# Reading side-chain swaps in a minibinder

The target is a STAS/SEC14 domain-containing protein from Halobacteria.

Target sequence: MTSQRNEIPDPDRYEWEFENRDGVGIWFMNGWQGFADETLEAASQHYRERGKQSDIEATVAVFGDETSLPKETQEYMGEEWSANGAYTGVERVGFVSDGITAMAVKSRMDIDGAEVESFDDLEAALEWARGA

Starting binder sequence: SAELREEVSYLERDLKYLPLMVSSIQDQIRMLEMIAAGAKNVPGAPPVFYDPEARKKILAELKEKVAASPERYKKALAEYEAAKAQL

A model of the two together, with the target as the first chain:
């Protein structure tokens, strides 16, 4: 039983949800507005704890379109999310968005031992994450 | 141990980023207050900040978080110091 709350997201709020699809952990951040806030912190902590478990072989995060990344968000993601990615031990970390957000996030990542890629299509990211 | 060192490292980063998150929250409060005063097209403000009901709820929540932030930092510091002392 996980110790963290998995809430049904309110997409008008700073919410996220998680799903494991055949060993790829997916964090849906569609309702997140791009701020370094408690939503981002909670998702990052869940990513660290859940992504470390042996049933997760790769991870993918999905962002909403046109999310602006303020300076504080860039600092948090560049250091904290990269550190958590390395902690999980997964070898593939994907980011998905309709706009430029996934590429911007990818550009801040430095995860030793992992490939980091961005996509504009979730199914393409999942195929890549599985190593197909 | 490696697990304890990793936990200390995680707690240290948490401490580093708490003030940065408070700064982010304060920036959002400023945006919301400008919009409540009639400002339009505030740079960086997402569309939800312009919905009067959502704006009121978000503003109240963010002010509460700022008010709680000194105690949150104190707790985080205590956790870090306790974990580090075990190394």
């Amino acid at each position: 039983m996980t110790s963290q709350r998995n809430e049904i997201p309110d997409p008008d709020r700073y919410e996220w949800e998680f799903e494991n699809r055949d060993g790829v952990g997916i964090w849906f951040m569609n309702g997140w507005q791009g701020f370094a806030d408690e939503t981002l912190e909670a998702a990052s902590q869940h990513y660290r704890e859940r992504g470390k478990q042996s049933d997760i072989e790769a991870t993918v995060a999905v962002f909403g379109d046109e999310t602006s990344l303020p300076k504080e968000t860039q600092e948090y993601m560049g250091e904290e999310w990269s550190a958590n990615g390395a902690y999980t031990g997964v070898e593939r970390v994907g980011f998905v968005s309709d706009g430029i957000t996934a590429m911007a996030v990818k550009s801040r990542m430095d995860i030793d031992g992992a490939e980091v890629e961005s996509f504009d299509d979730l199914e393409a990211a999942l195929e890549w994450a599985r190593g197909a | 141990s490696a697990e304890l060192r990793e936990e200390v490292s995680y707690l240290e980063r948490d401490l580093k980023y708490l003030p940065l998150m408070v700064s982010s929250i304060q920036d959002q409060i400023r945006m919301l207050e400008m919009i409540a005063a009639g400002a339009k097209n505030v740079p960086g403000a997402p569309p939800v900040f312009y919905d009067p009901e959502a704006r009121k709820k978000i503003l109240a929540e963010l002010k509460e978080k700022v008010a709680a932030s000194p105690e949150r930092y104190k707790k985080a510091l205590a956790e870090y110091e306790a974990a580090k002392a075990q190394l």

All structures here are computed, and every effect on binding is an estimate that no experiment has tested.

## K16D

What happens when a lysine on the binder's first helix becomes a negatively charged aspartate?

Prediction: Predicted affinity decreases sharply. Binder K16 forms a salt bridge with target E79, whereas the candidate has no reliable placement on the target. The swap probably turns an attraction into repulsion between acids.

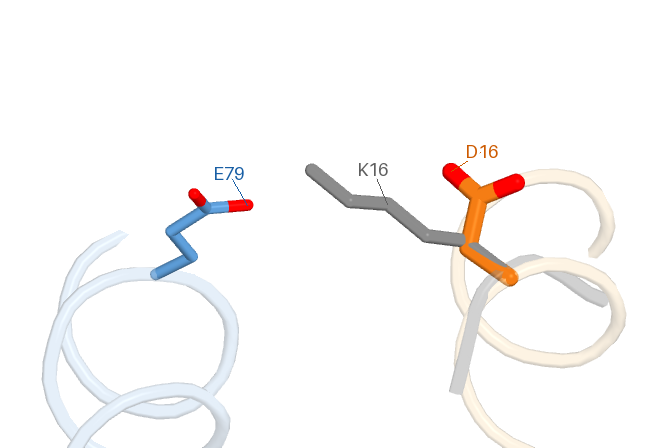
K16D is overlaid on the earlier pose, with the old side chain in gray, the new one in orange and target E79 in blue. Throughout, dashed lines are the polar contacts of just the one model drawn; the description keeps to bonds found in a majority of the models.

## E6M

How does methionine fare in place of a glutamate early in the first helix?

Prediction: The swap is predicted to weaken binding greatly. Binder E6 rests against target R48 and Y87 and pairs its charge with R48. With methionine, the modelled complex becomes uncertain. Losing the charge may contribute, but the long, flexible side chain may also fit poorly.

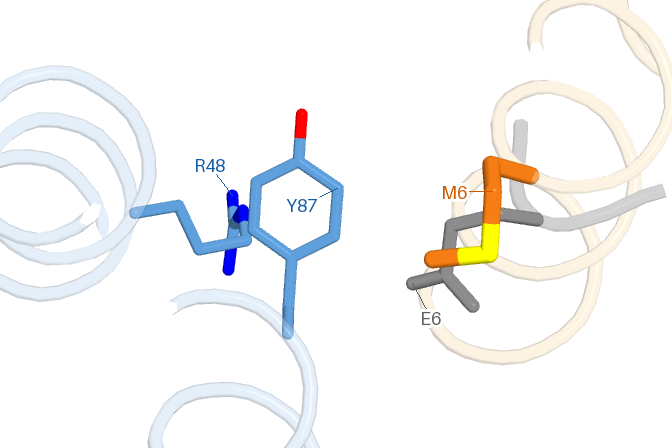
E6M is shown beside target R48 and Y87.

## V48A + F49L

What follows from shrinking neighboring hydrophobic residues in the binder's loop?

Prediction: This candidate comes out far behind in the prediction. Binder V48 only grazes target Q33, while F49 lies against target F35, and no clear binding arrangement survives the swaps. Loss of the aromatic pairing is a plausible cause, though neither swap is tested alone.

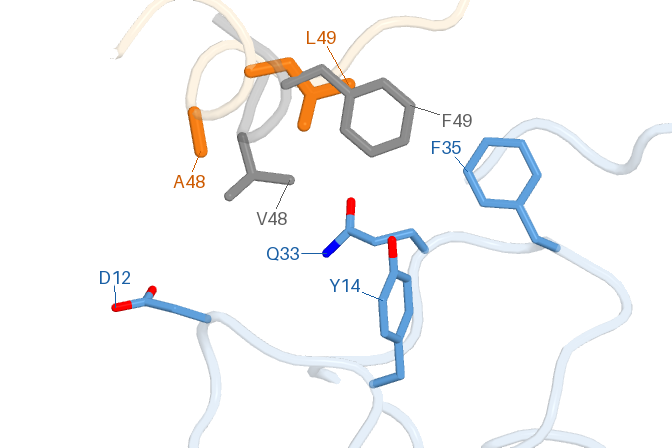
V48A + F49L is overlaid on the earlier pose near target D12, Y14, Q33 and F35.

## R13Q + K16N + S24L

Suppose the first helix trades two positive residues for amides and a serine for leucine: which way does binding move?

Prediction: Together, the swaps are predicted to impair binding severely. In the current lead, binder R13 and K16 form salt bridges with target E80 and E79, and binder S24 hydrogen-bonds to the backbone of target A36. The candidate cannot be placed reliably. Amides lack the charge and leucine lacks the hydroxyl, so any of these losses could matter.

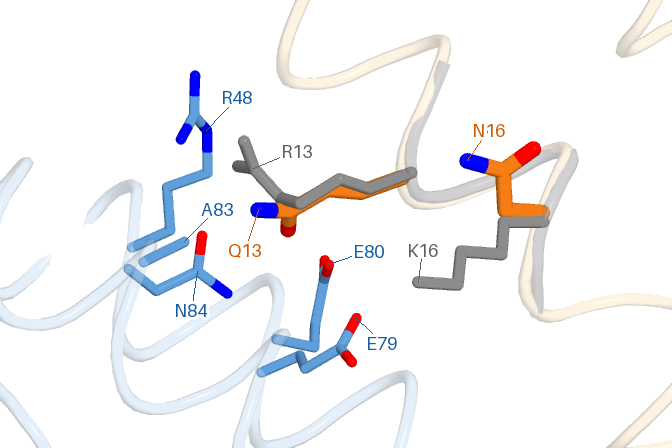
R13Q and K16N are overlaid on the earlier pose near target R48, E79, E80 and A83.

## E6A + F49L + K57Y

What is the effect of alanine in the first helix, leucine in the loop and tyrosine in the second helix?

Prediction: There is a large decrease in predicted affinity. The swaps remove the acid that pairs with target R48 and the ring that meets target F35, leaving the binding mode unresolved. Binder K57 has no lasting target contact, which makes the other positions likelier suspects.

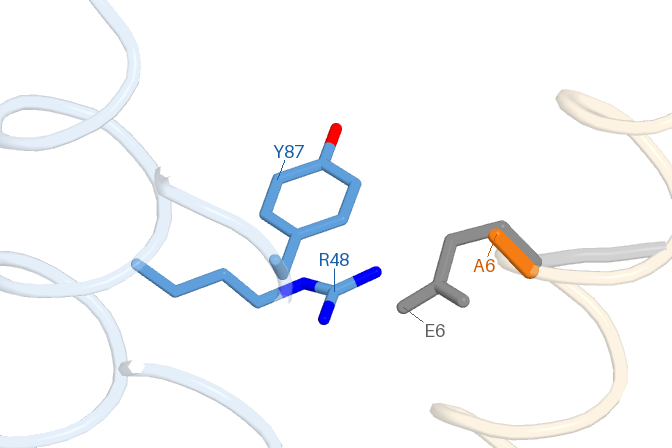
E6A is overlaid on the earlier pose beside target R48 and Y87.

## R13K + Q28W + K65E

How do a conservative swap, a bulkier side chain and a charge reversal add up across the binder's helices?

Prediction: The combination is predicted to weaken binding substantially. Binder R13 pairs with target E80, binder Q28 lies against target F35, and binder K65 pairs with target E38. The candidate finds no convincing fit. Repulsion from target E38 is one possible reason, and crowding by tryptophan is another.

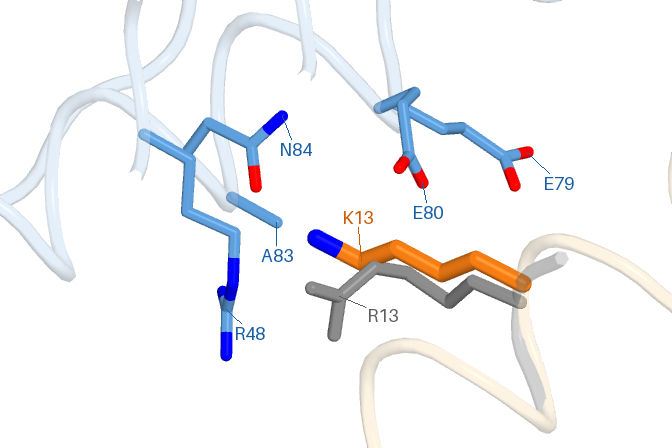
R13K is overlaid on the earlier pose among target R48, E79, E80 and A83.

## L20Y

What does an aromatic ring do in place of leucine midway along the first helix?

Prediction: Predicted affinity decreases. Binder L20 nestles against target E72 and E75, whose side chains offer nonpolar carbons as well as charged tips. With tyrosine the binder's placement is uncertain, perhaps because the larger, rigid ring suits this surface less well.

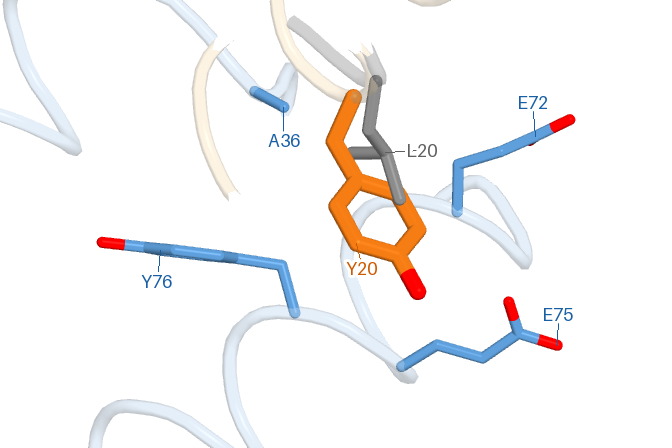
L20Y is shown with target A36, E72, E75 and Y76.

## Y10E + Y17L + A54M

What if two first-helix tyrosines give way to glutamate and leucine, while the second helix gains a methionine?

Prediction: Predicted affinity is about unchanged, and the starting design remains the current lead. Binder Y10 leans on target R48, whereas E10 only brushes target R48 and Y87. Binder L17 keeps the tyrosine's packing against target Y76, E79 and E80 but loses its hydrogen bond to E79. Binder position 54 has no steady contact either way. Packing may be enough at position 17, although opposing effects could be cancelling.

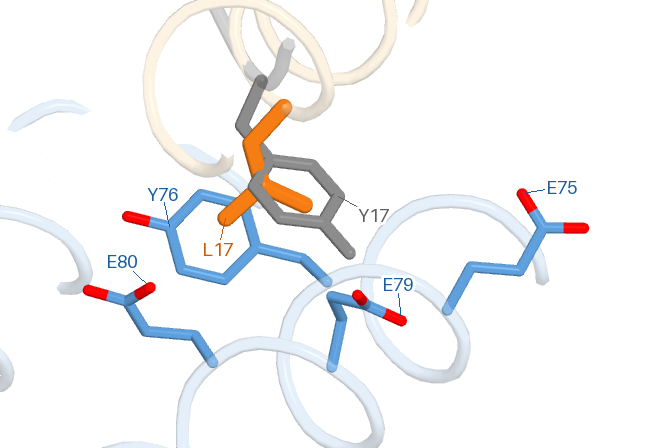
Y17L is shown with target E75, Y76, E79 and E80.

## L20A + M21Y + Q28E

How does the first helix respond to a smaller residue at 20, a larger one at 21 and an acid at 28?

Prediction: The candidate falls far behind in the prediction. In the current lead, binder L20 meets target E72 and E75, binder M21 meets target A36, E41 and Y76, and binder Q28 meets target F35. No dependable complex emerges after the swaps. Disturbed packing and added negative charge near an acidic surface could both contribute.

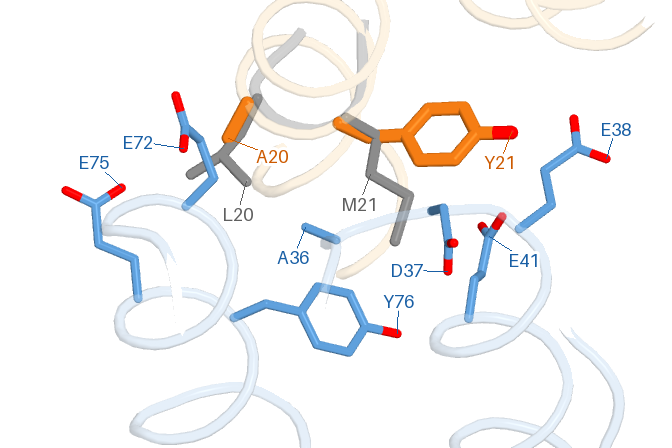
L20A and M21Y are overlaid on the earlier pose near target A36, E41, E72, E75 and Y76.

## L18T

Does a small polar threonine at position 18 of the first helix change binding?

Prediction: The candidate comes out roughly level in the prediction and is not kept. Binder L18 only skims target E41, and T18 makes no steady contact. Binder M21 also loses its packing against target E41. Position 18 appears peripheral.

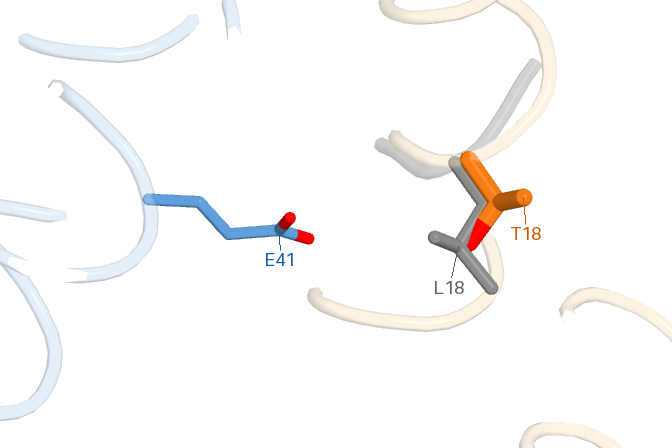
L18T is shown beside target E41.

## I25Y

What happens when isoleucine 25, on the first helix, becomes tyrosine?

Prediction: The swap is predicted to strengthen binding, and this candidate becomes the current lead. Binder I25 makes no steady target contact, but Y25 settles against target D37. The longer side chain seems to reach unused surface, outweighing the loss of packing between binder M21 and target Y76.

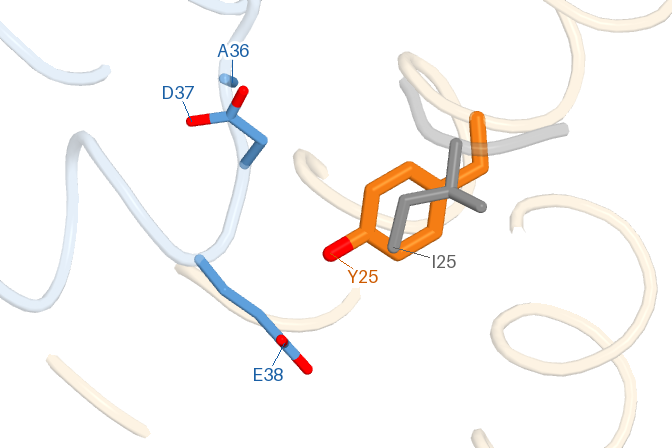
I25Y is shown with target A36, D37 and E38.

## Y17L + R72Y

With Y25 in place, how does leucine at binder position 17 combine with tyrosine at 72 on the second helix?

Prediction: Predicted affinity holds about steady, so neither swap is kept. Binder Y17 now rests only on target Y76, while L17 also reaches target E79 and E80, and binder M21 regains target Y76. However, binder R72 forms salt bridges with target E38 and E41, whereas Y72 scarcely reaches E41. Better packing may be offsetting lost charge pairing.

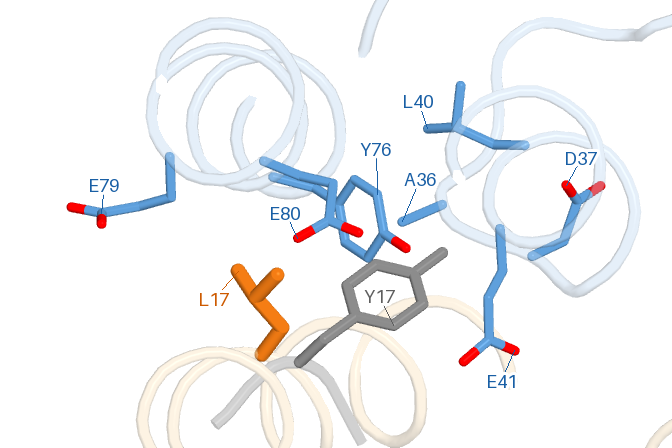
Y17L is shown with target E41, Y76, E79 and E80.

## E6D + R13H

What comes of shortening the acid at binder position 6 and putting histidine at 13?

Prediction: The pair is predicted to impair binding. Binder D6 loses the glutamate's salt bridge to target R48 and only grazes target Y87. Binder H13 hydrogen-bonds to target E80 and lies against it, but gives up the arginine's salt bridge there and its contact with target A83. Shorter reach at either position could explain the decline.

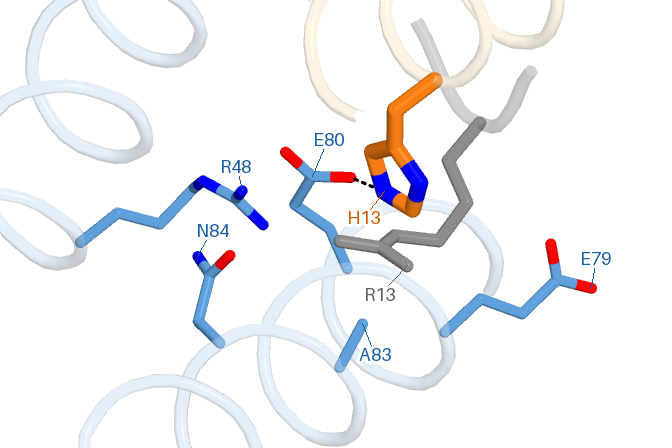
R13H is shown among target R48, E79, E80, A83 and N84.

## E6Y + Y25R

How does the first helix fare with tyrosine at 6 and arginine at 25?

Prediction: Predicted affinity decreases steeply. The current lead sets binder E6 against target R48 and Y87, and binder Y25 against target D37. The candidate has no well-defined bound position. Arginine might seem a natural partner for D37, but its own effect cannot be separated from that of the bulky ring at position 6.

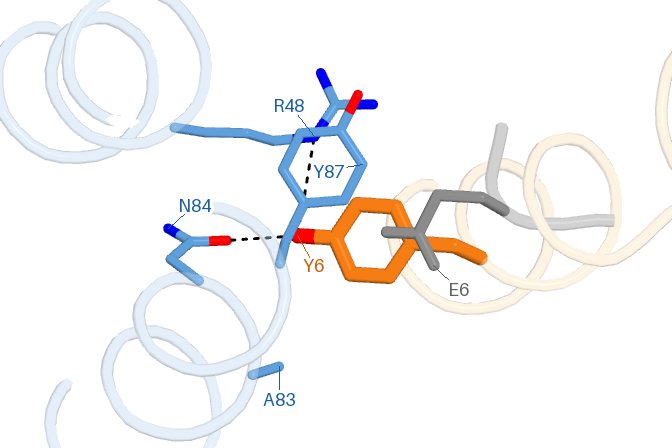
E6Y is shown with target R48, A83, N84 and Y87.

## E6V

What about a compact, branched valine at binder position 6?

Prediction: Binding is predicted to stay much the same, and E6 is retained. Binder V6 keeps contact with target Y87 but loses target R48. Meanwhile, binder Y10 gains packing against target A83 and hydrogen bonds to the backbone of target A83 and N84, which may compensate. The salt bridge therefore looks replaceable, and lost charge alone does not explain the methionine result.

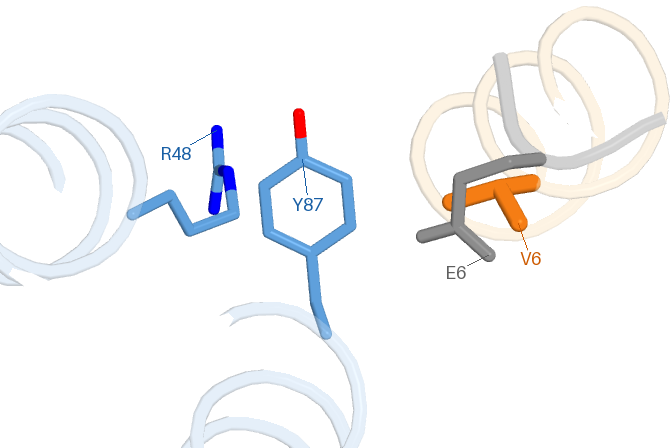
E6V is shown beside target R48 and Y87.

## R5K + Y17L

What results when leucine at 17 is paired with lysine near the start of the first helix?

Prediction: Predicted affinity increases, and both swaps enter the current lead. Binder L17 extends the packing from target Y76 to E79 and E80, and binder M21 regains target Y76, although binder R72 loses its salt bridge to target E38. Neither residue at binder position 5 makes a steady contact. The contacts point toward leucine, but its earlier combinations come out level, and a contribution from R5K cannot be excluded.

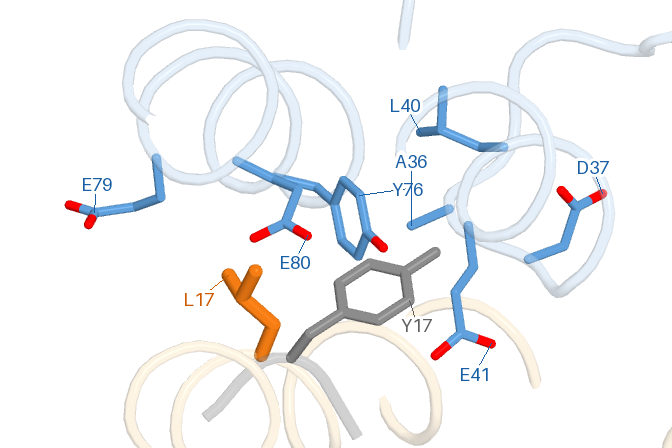
Y17L is shown near target E41, Y76, E79 and E80.

## D14R + L17I + V48S

How do a charge reversal and an isoleucine in the first helix combine with serine in the loop?

Prediction: This candidate comes out ahead in the prediction, and all three swaps are carried forward. Binder D14 sits near the like charge of target E41, whereas R14 forms salt bridges with target E41 and E80, as binder R13 loses its own bridge to E80. Binder I17 keeps target Y76 and E80 but loses E79, binder L20 gains target Y76, and binder S48 brushes target Q33 as valine does. Turning repulsion into attraction is the likeliest explanation, though no candidate isolates it.

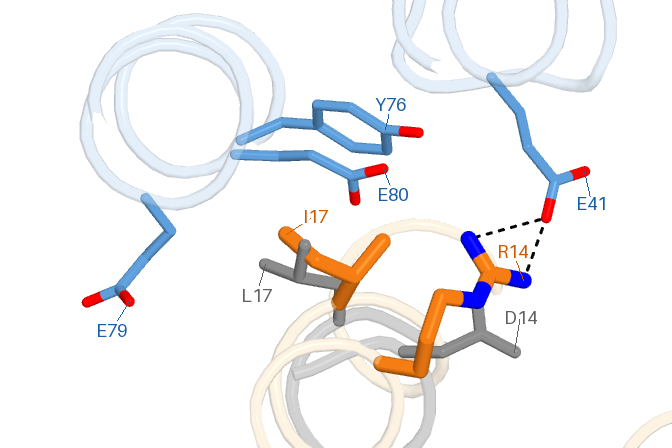
D14R and L17I are shown with target E41, Y76, E79 and E80.

## Y25F + G44A + P46E

What if binder Y25 loses its hydroxyl while a loop glycine and proline become alanine and glutamate?

Prediction: The swaps are predicted to weaken binding greatly and are not kept. Binder F25 still lies against target D37 but cannot make the hydrogen bond that Y25 now offers target E38. Binder A44 loses the glycine's faint contact with target F35. Binder P46 rests on target Q33 and F35, while E46 hardly reaches Q33. Contacts also shift along the first helix, where binder R14 and I17 lose their interactions with target E80. The missing hydroxyl, an altered loop or both may be responsible.

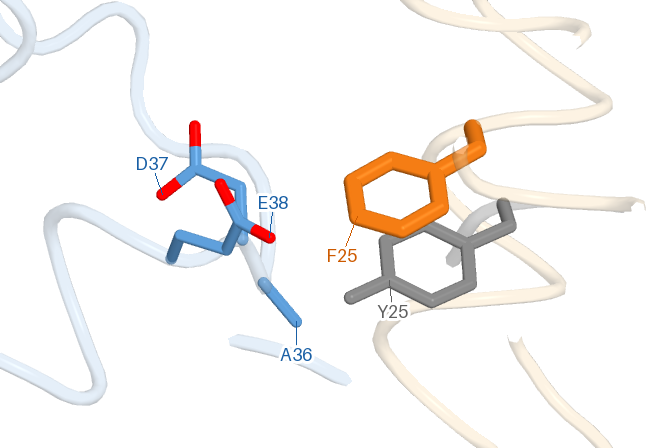
Y25F is shown with target A36, D37 and E38.

## The resulting design: R5K + D14R + Y17I + I25Y + V48S

The best design overall is the candidate produced by D14R + L17I + V48S, which inherits I25Y and R5K. It comes out far ahead of the starting design in the prediction.

Final sequence: SAELKEEVSYLERRLKILPLMVSSYQDQIRMLEMIAAGAKNVPGAPPSFYDPEARKKILAELKEKVAASPERYKKALAEYEAAKAQL

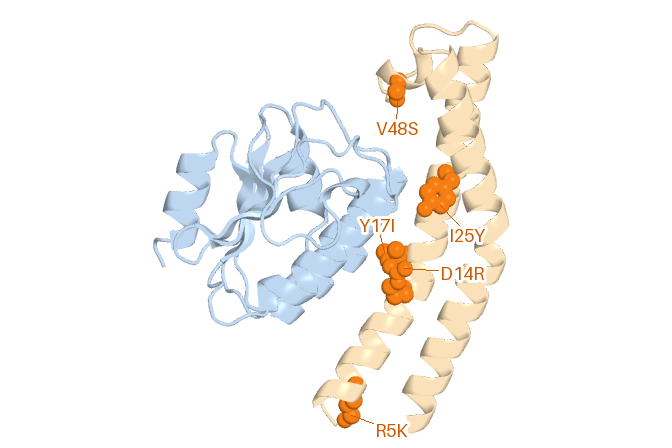
The whole final complex is shown with the target in pale blue, the binder in pale orange and the side chains that differ from the start as orange spheres.

## What this target wants from a binder

The predictions favor positive side chains facing the target's acids: binder R14 between target E41 and E80, binder K65 at target E38, and binder R72 at target E41. They also favor keeping lysine over aspartate at binder position 16. Near target R48 and Y87, binder position 6 accepts glutamate or valine.

Along the first helix, the favored packing comes from nonaromatic, hydrophobic binder residues at 17, 20 and 21 around target Y76. Binder S24 supplies a hydroxyl to the backbone of target A36, and tyrosine at binder position 25 reaches target D37 and E38. Target F35 is met by binder Q28, M31, P46 and F49, a cluster the predictions favor leaving intact.

The clearest things to avoid, each predicted to impair binding on its own, are aspartate at binder position 16, methionine at 6 and tyrosine at 20. Replacing binder Q28, P46 or F49 also looks risky, since every candidate that does so falls far behind in the prediction, though always alongside other swaps.